# A minibinder interface with signal-transducing adaptor protein 1

The starting design was a 75-residue minibinder that laid its β-sheet and a helix against a largely helical surface of signal-transducing adaptor protein 1, isoform 2. All structures and outcomes described here were computed, and none was measured in an experiment.

Target sequence: MMAKKPPKPAPRRIFQERLKITALPLYFEGFLLVKRSDHQEYKHYWTELRGTTLFFYTDKKSTIYVGKLDIIDLVCLTGQHSTEKNCAKFTLVLPKEEVHVKTENTESGEEWRGFILTVTEVIRFPL

Starting binder sequence: QNSFRLSRRGKSIILTPTVRRGENEYRAIELAVRYDAELESFEAQSLRGRQEKVTLKSREEFRAFLREKLEEAAQ

Predicted structure:
Amino acid sequence: MMAKKPPKPAPRRIFQERLKITALPLYFEGFLLVKRSDHQEYKHYWTELRGTTLFFYTDKKSTIYVGKLDIIDLVCLTGQHSTEKNCAKFTLVLPKEEVHVKTENTESGEEWRGFILTVTEVIRFPL
Amino acid sequence: QNSFRLSRRGKSIILTPTVRRGENEYRAIELAVRYDAELESFEAQSLRGRQEKVTLKSREEFRAFLREKLEEAAQ
């Protein structure tokens, strides 16, 4: 039979990293359906955009992320510009994976896209 | 390293140049940027002097806008 779910890691390094995470500026947050390159289906996460990283949590009250995605190297954000069924769909195209996203609604979809694009373009802007 | 400090104000991101080299890099520049889903583009505005809003439809236009405003602030 298939293997059971692996034990949840709770190392001391995660505690230290959490302190660094909460010190980062929070640009946007909300629920997302996220399908990463190694996922077979969309997964539901409370998601925070902090600095150049999306942090994924199992729920809004969680303090330990279950995944993260650094988007500093975002190649492009593609997707359906017109939304259907009151949500937006887009894809984060990164050098090593494509991450598919569905938002809670059209309004948050516009904000997610806007903040992601603005942060990645501005933070990467060299002089 | 970073050319701008970012903060959120409602649905906009406010960009303020960081003070690095040169004594006047922060001379009266504050940029507001927001995404307009109907136009599928960004609306940007230099809040200094109440300049008109600009629509930016590509990464190249966005970067050109940022460069222009940093150069104006450095004068």

On the binder's sheet, Phe4, Leu6, Ile13, Leu15, Val33 and Phe42 covered a mostly nonpolar patch formed by target Tyr27, Phe115, Leu117, Thr118, Val119 and Val122, while binder Arg8 hydrogen-bonded to the Tyr27 backbone. From the binder's helix, Phe62, Leu66 and Leu70 extended this packing across target Val122 and Phe125. Binder Arg59 and Arg63 both formed salt bridges with target Glu121, close to the like charge of target Arg124.

## The edge around target Glu121 and Phe125

R59Q in the binder was predicted to weaken binding, so the starting design remained the incumbent, the best design so far. Glutamine still met target Glu121, but through a hydrogen bond instead of a salt bridge. The charge pair was apparently worth more than any relief from repulsion by target Arg124.

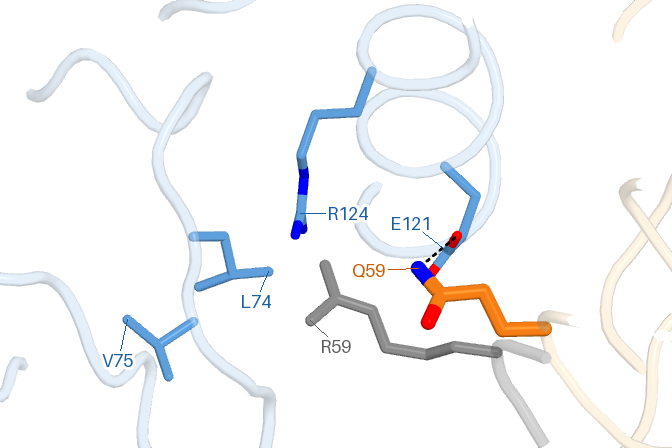
R59Q beside target Glu121 and Arg124, with the old side chain in gray, the new one in orange and target residues in blue. Here and below, any dashes link polar atoms that lie close in one sampled model; only those that persist from model to model count as bonds in the text.

Variant R8Q/F42M/R63K was computed to reduce affinity sharply. It could not be placed reliably on the target, leaving only the old contacts as a guide. Arg8 had lain against target Tyr27 and Phe115, Phe42 against Leu117 and Thr118, and Arg63 against Glu121 and Phe125. Disturbing any of these might have contributed.

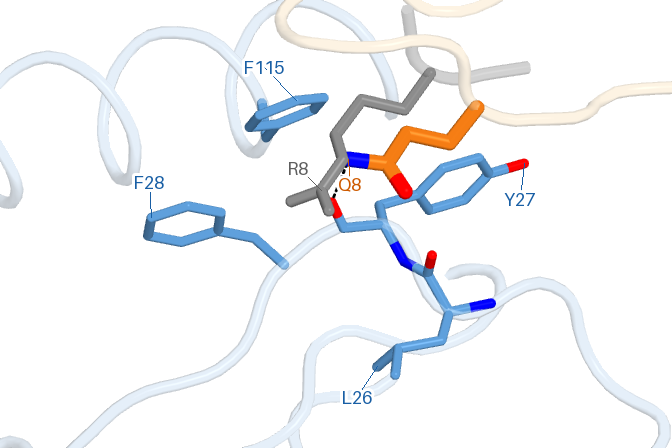
R8Q near target Tyr27, Phe28 and Phe115.

With S7E/R63Q, the binder outperformed the incumbent in prediction, and both replacements were kept. Gln63 gave up the salt bridge to target Glu121 but stayed against Phe125 and no longer held a positive charge near Arg124. Glu7 grazed target Tyr27, whereas serine had made no consistent contact. A neutral residue at position 63 may suit this mixed-charge edge, although neither replacement was tested alone.

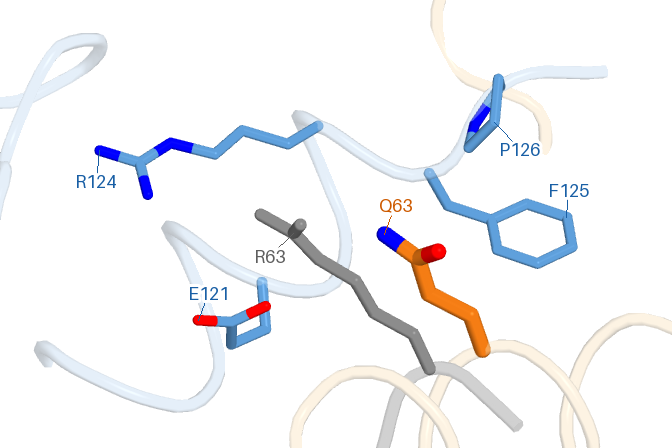
R63Q among target Glu121, Arg124 and Phe125.

R67E/L70M greatly weakened modelled binding and was discarded. Both positions still touched target Phe125, but binder Gln63 lost its packing there, as did binder Arg8 on target Tyr27. The charge reversal or the more flexible methionine may have shifted the binder's seating.

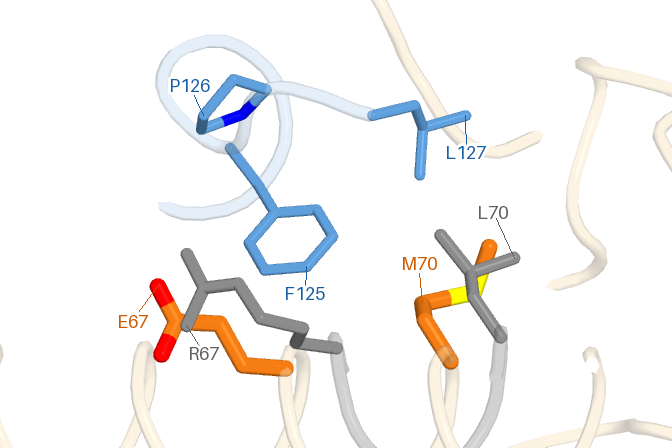
R67E/L70M beside target Phe125, Pro126 and Leu127.

## The binder's sheet face and loops

I13M was predicted to enhance affinity and joined the incumbent. Methionine kept isoleucine's contacts with target Phe115 and Thr118 and also reached Tyr27. Elsewhere, binder Ser3 gained a hydrogen bond to the backbone of target Phe125 and a contact with Leu127. The longer, unbranched side chain probably fitted the nonpolar patch more closely.

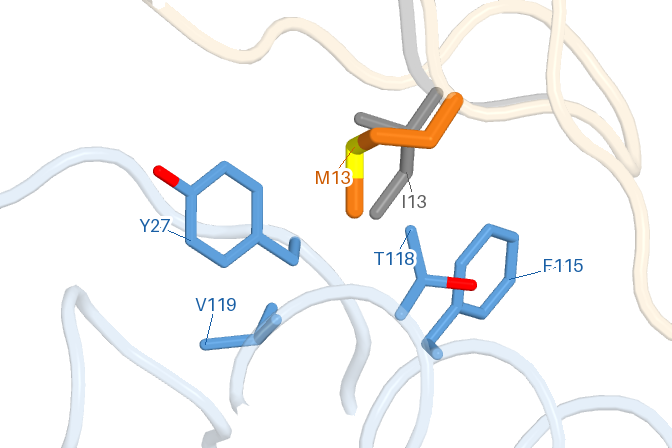
I13M among target Tyr27, Phe115, Thr118 and Val119.

Variant K11N/M13V/F62L fell far below the incumbent in predicted binding. Asn11 lost lysine's salt bridge to target Glu107, and Leu62 only brushed target Glu121, where phenylalanine had covered both Glu121 and Val122. Valine touched the same target residues as methionine, though perhaps less snugly, and the three effects could not be separated.

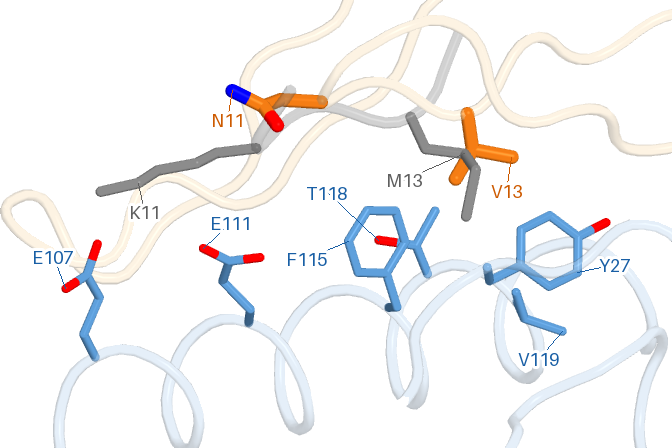
K11N/M13V with target Tyr27, Glu107, Phe115 and Thr118.

A37E left predicted binding about as it was and was not adopted. Glutamate retained alanine's contact with target Glu110 and added a salt bridge to Arg113, while binder Ser3 lost a hydrogen bond to the backbone of target Leu127. That loss, or the cost of stripping water from the charges, may have offset the new pair.

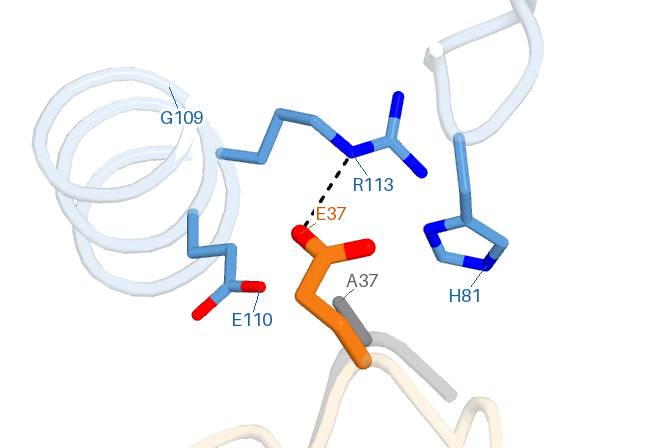
A37E beside target Glu110 and Arg113.

M13W/Y26W was computed to be strongly affinity-reducing and gave no dependable bound structure. Binder Tyr26 had only skimmed target Leu127, whereas Met13 had sat among target Tyr27, Phe115 and Thr118. Crowding by tryptophan at that central site was a plausible but unproven cause.

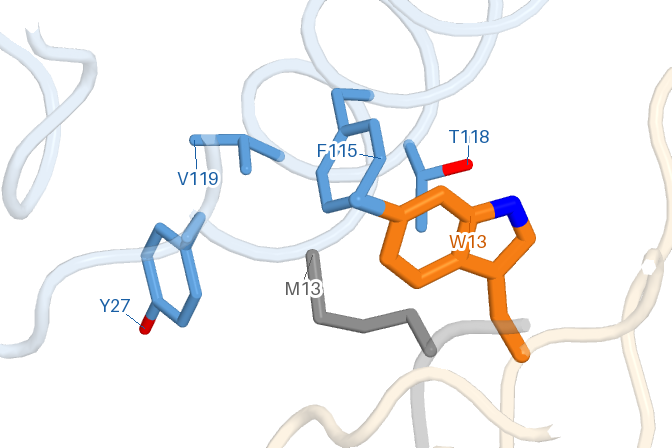
M13W with target Tyr27, Phe115, Thr118 and Val119.

With G10Y/M13Y, the binder was predicted to underperform the incumbent by a wide margin, and its placement was again uncertain. A rigid ring may have fitted poorly where methionine had lain. However, Gly10 had lightly touched target Phe115 from a loop, and replacing glycine could also have strained that backbone.

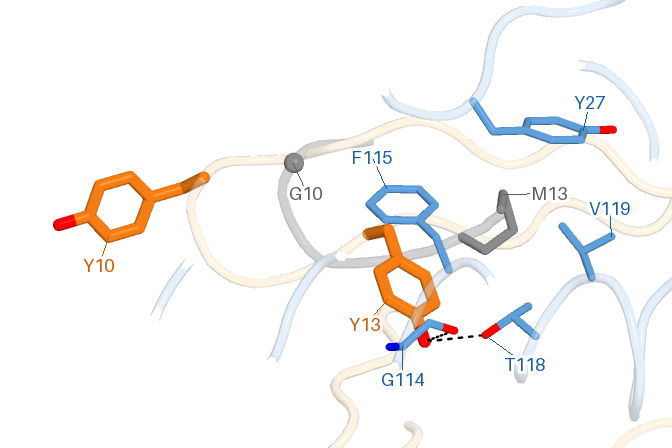
G10Y/M13Y near target Tyr27, Gly114, Phe115 and Thr118.

V33I/A37E/L70I strengthened predicted binding, and all three replacements were carried forward. Ile33 stayed on target Thr118, Ile70 stayed on Phe125, and Glu37 again paired with Arg113. Binder Phe4 gained packing against target Leu127 and binder Arg59 against Arg124, while binder Ser3 lost its hold on Phe125. Because A37E alone had been neutral, the gain presumably needed one or both isoleucines, possibly together with the glutamate.

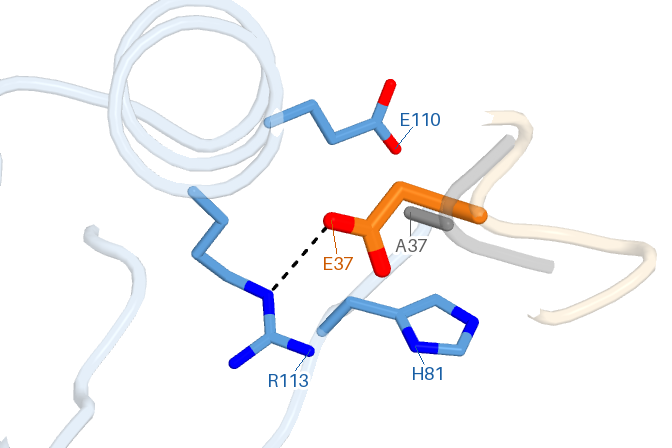
A37E with target His81, Glu110 and Arg113.

## The binder's helix and first strand

Variant E37D/F62Q/Q63I was predicted to reduce affinity and was set aside. Aspartate kept the bridge to target Arg113 but brought its charge close to Glu110. Position 62 moved from target Glu121 and Val122 to Phe125, position 63 moved to Pro126, and binder Arg67 and Ile70 both left Phe125. The helix seemed to have slipped, perhaps for want of its aromatic support.

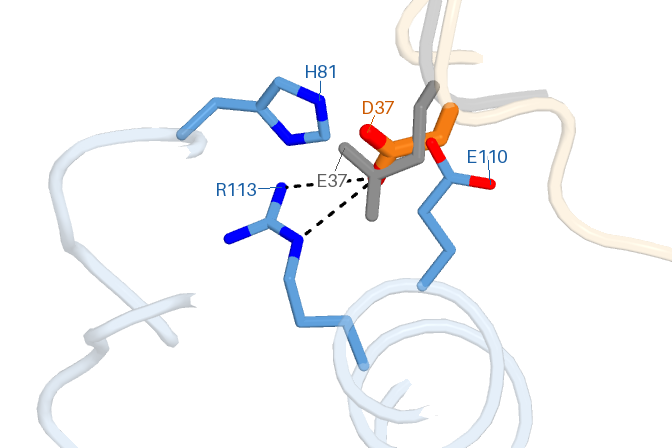
E37D beside target His81, Glu110 and Arg113.

F4M/F42Q/R59E trailed the incumbent badly in computed binding, with no trustworthy arrangement of the complex. It removed the rings that had covered target Val122 and Leu127 (binder Phe4) and target Leu117, Thr118 and Glu121 (binder Phe42). It also made the salt-bridge partner of Glu121 acidic, probably turning attraction into repulsion.

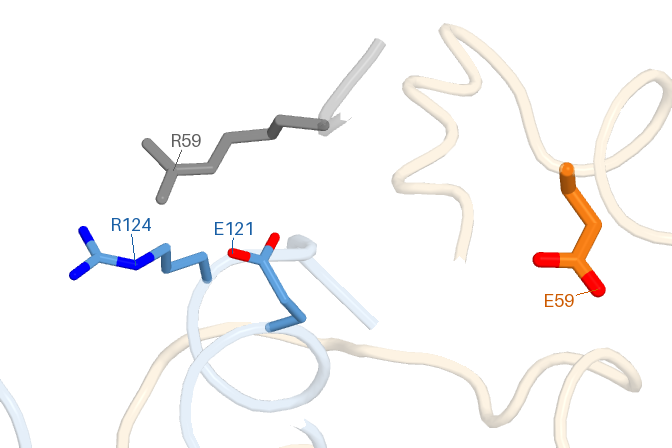
R59E near target Glu121 and Arg124, with the variant laid onto the earlier design's pose.

F4M/G10I/R67Y was expected to weaken binding severely, and no clear binding mode emerged. The Phe4 ring was again lost from target Val122 and Leu127, a branched residue displaced the glycine near target Phe115, and tyrosine replaced the arginine on target Phe125. Lost packing, loop strain and crowding all remained possible explanations.

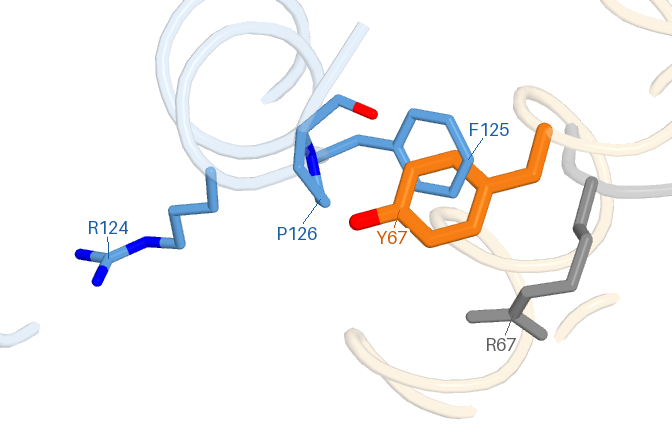
R67Y near target Arg124, Phe125 and Pro126, superimposed on the earlier design's pose.

## The charged flanks and nonpolar centre

L15Y/E37W/Q63E was affinity-reducing in prediction and was not retained. Tyr15 touched target Val122 as leucine had, and Trp37 lay against target Glu110 and Arg113 without the salt bridge. Glu63 stayed on target Phe125 but placed a negative charge near Glu121. Poorer electrostatics may have outweighed new packing between binder Pro17 and target Leu127.

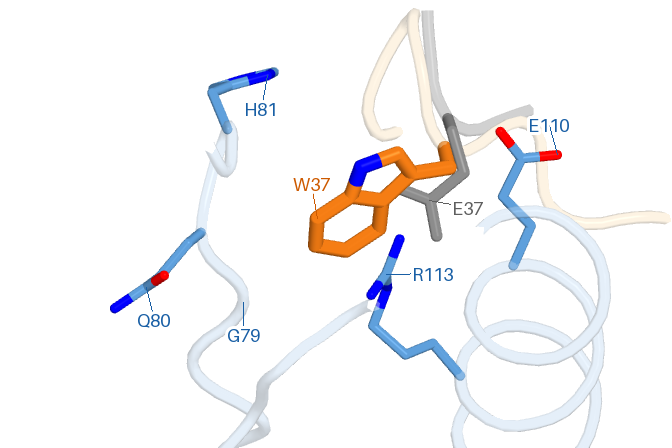
E37W beside target His81, Glu110 and Arg113.

With K11D/E37R, modelled binding fell far short of the incumbent's, and the binder found no well-defined position. Both charge reversals looked unfavorable, since Lys11 had hovered near target Glu107 and Glu111, and Glu37 had paired with target Arg113.

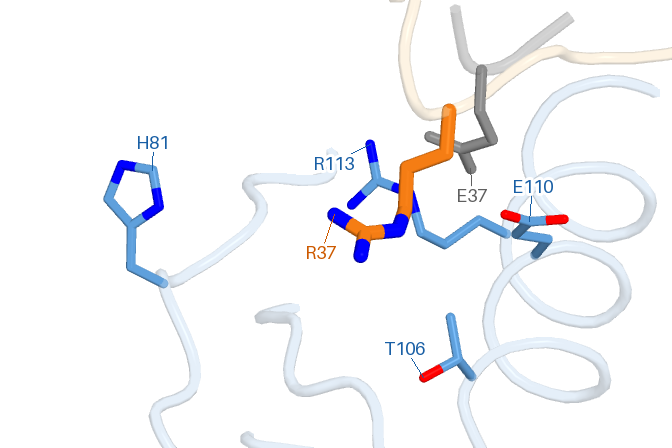
E37R with target His81, Thr106, Glu110 and Arg113.

L6V/M13V was predicted to weaken binding greatly, leaving the new contacts unresolved. Leu6 had made a backbone hydrogen bond to target Tyr27 and packed against Tyr27, Val119 and Val122, next to the surface covered by Met13. Two shorter side chains probably left the centre underfilled.

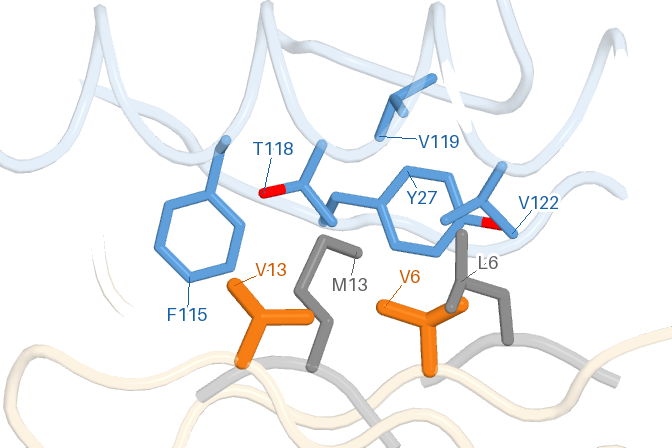
L6V/M13V among target Tyr27, Phe115, Val119 and Val122.

R59T/L66A brought a large computed loss of affinity and no reliable complex. Threonine could not reproduce the salt bridge from Arg59 to target Glu121, and alanine lacked most of the side chain with which Leu66 had met target Phe125. The helix may thus have lost both polar and nonpolar support.

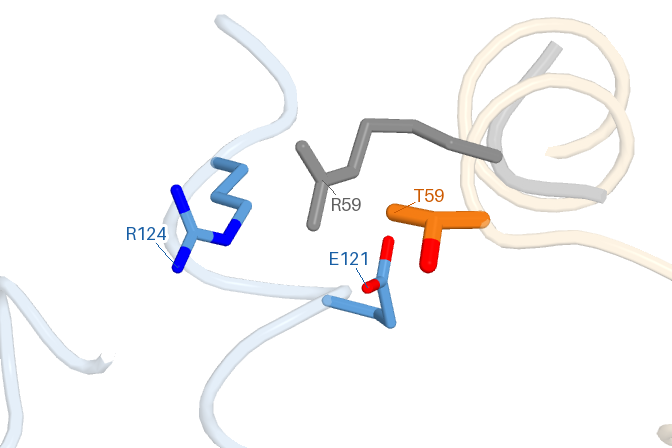
R59T near target Glu121 and Arg124, overlaid on the earlier design's pose.

## The interface as a whole

The best design carried S7E/I13M/V33I/A37E/R63Q/L70I. It was predicted to bind far better than the starting design, through a confidently modelled interface.

Final binder sequence: QNSFRLERRGKSMILTPTVRRGENEYRAIELAIRYDEELESFEAQSLRGRQEKVTLKSREEFQAFLREKIEEAAQ

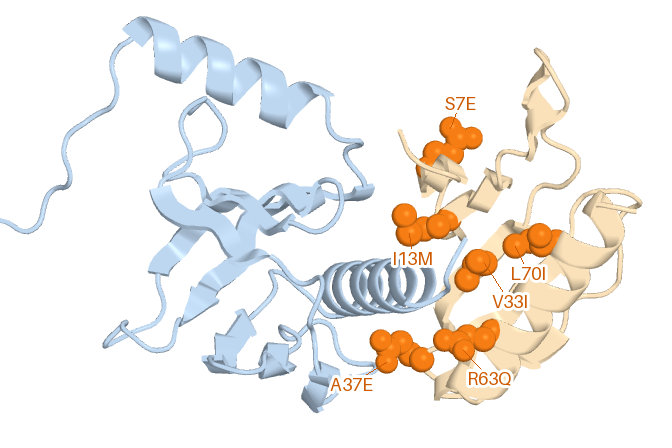
The final complex, with the target in pale blue, the binder in pale orange and side chains that differ from the start as orange spheres.

The predictions favored a well-filled nonpolar face over target Tyr27, Phe115, Thr118 and Val122, supplied by binder Phe4, Leu6, Met13, Leu15, Ile33, Phe42 and Phe62. Flexible methionine at position 13 was the only improvement isolated by a single replacement. Binder Leu6 and Arg8 added hydrogen bonds to target Tyr27, while the aliphatic Leu66 and Ile70 joined Gln63 and Arg67 around target Phe125.

At the flanks, the predictions favored arginine at binder position 59 opposite target Glu121 and neutral glutamine at 63. They accommodated glutamate at 37 opposite target Arg113, although that pair brought no gain alone. The changes to avoid, inferred mostly from combined replacements, were aromatic or shortened side chains at binder position 13, smaller ones at 6 and 66, bulk in place of Gly10, loss of the interface phenylalanines, and charge reversal at 11, 37, 59 or 67.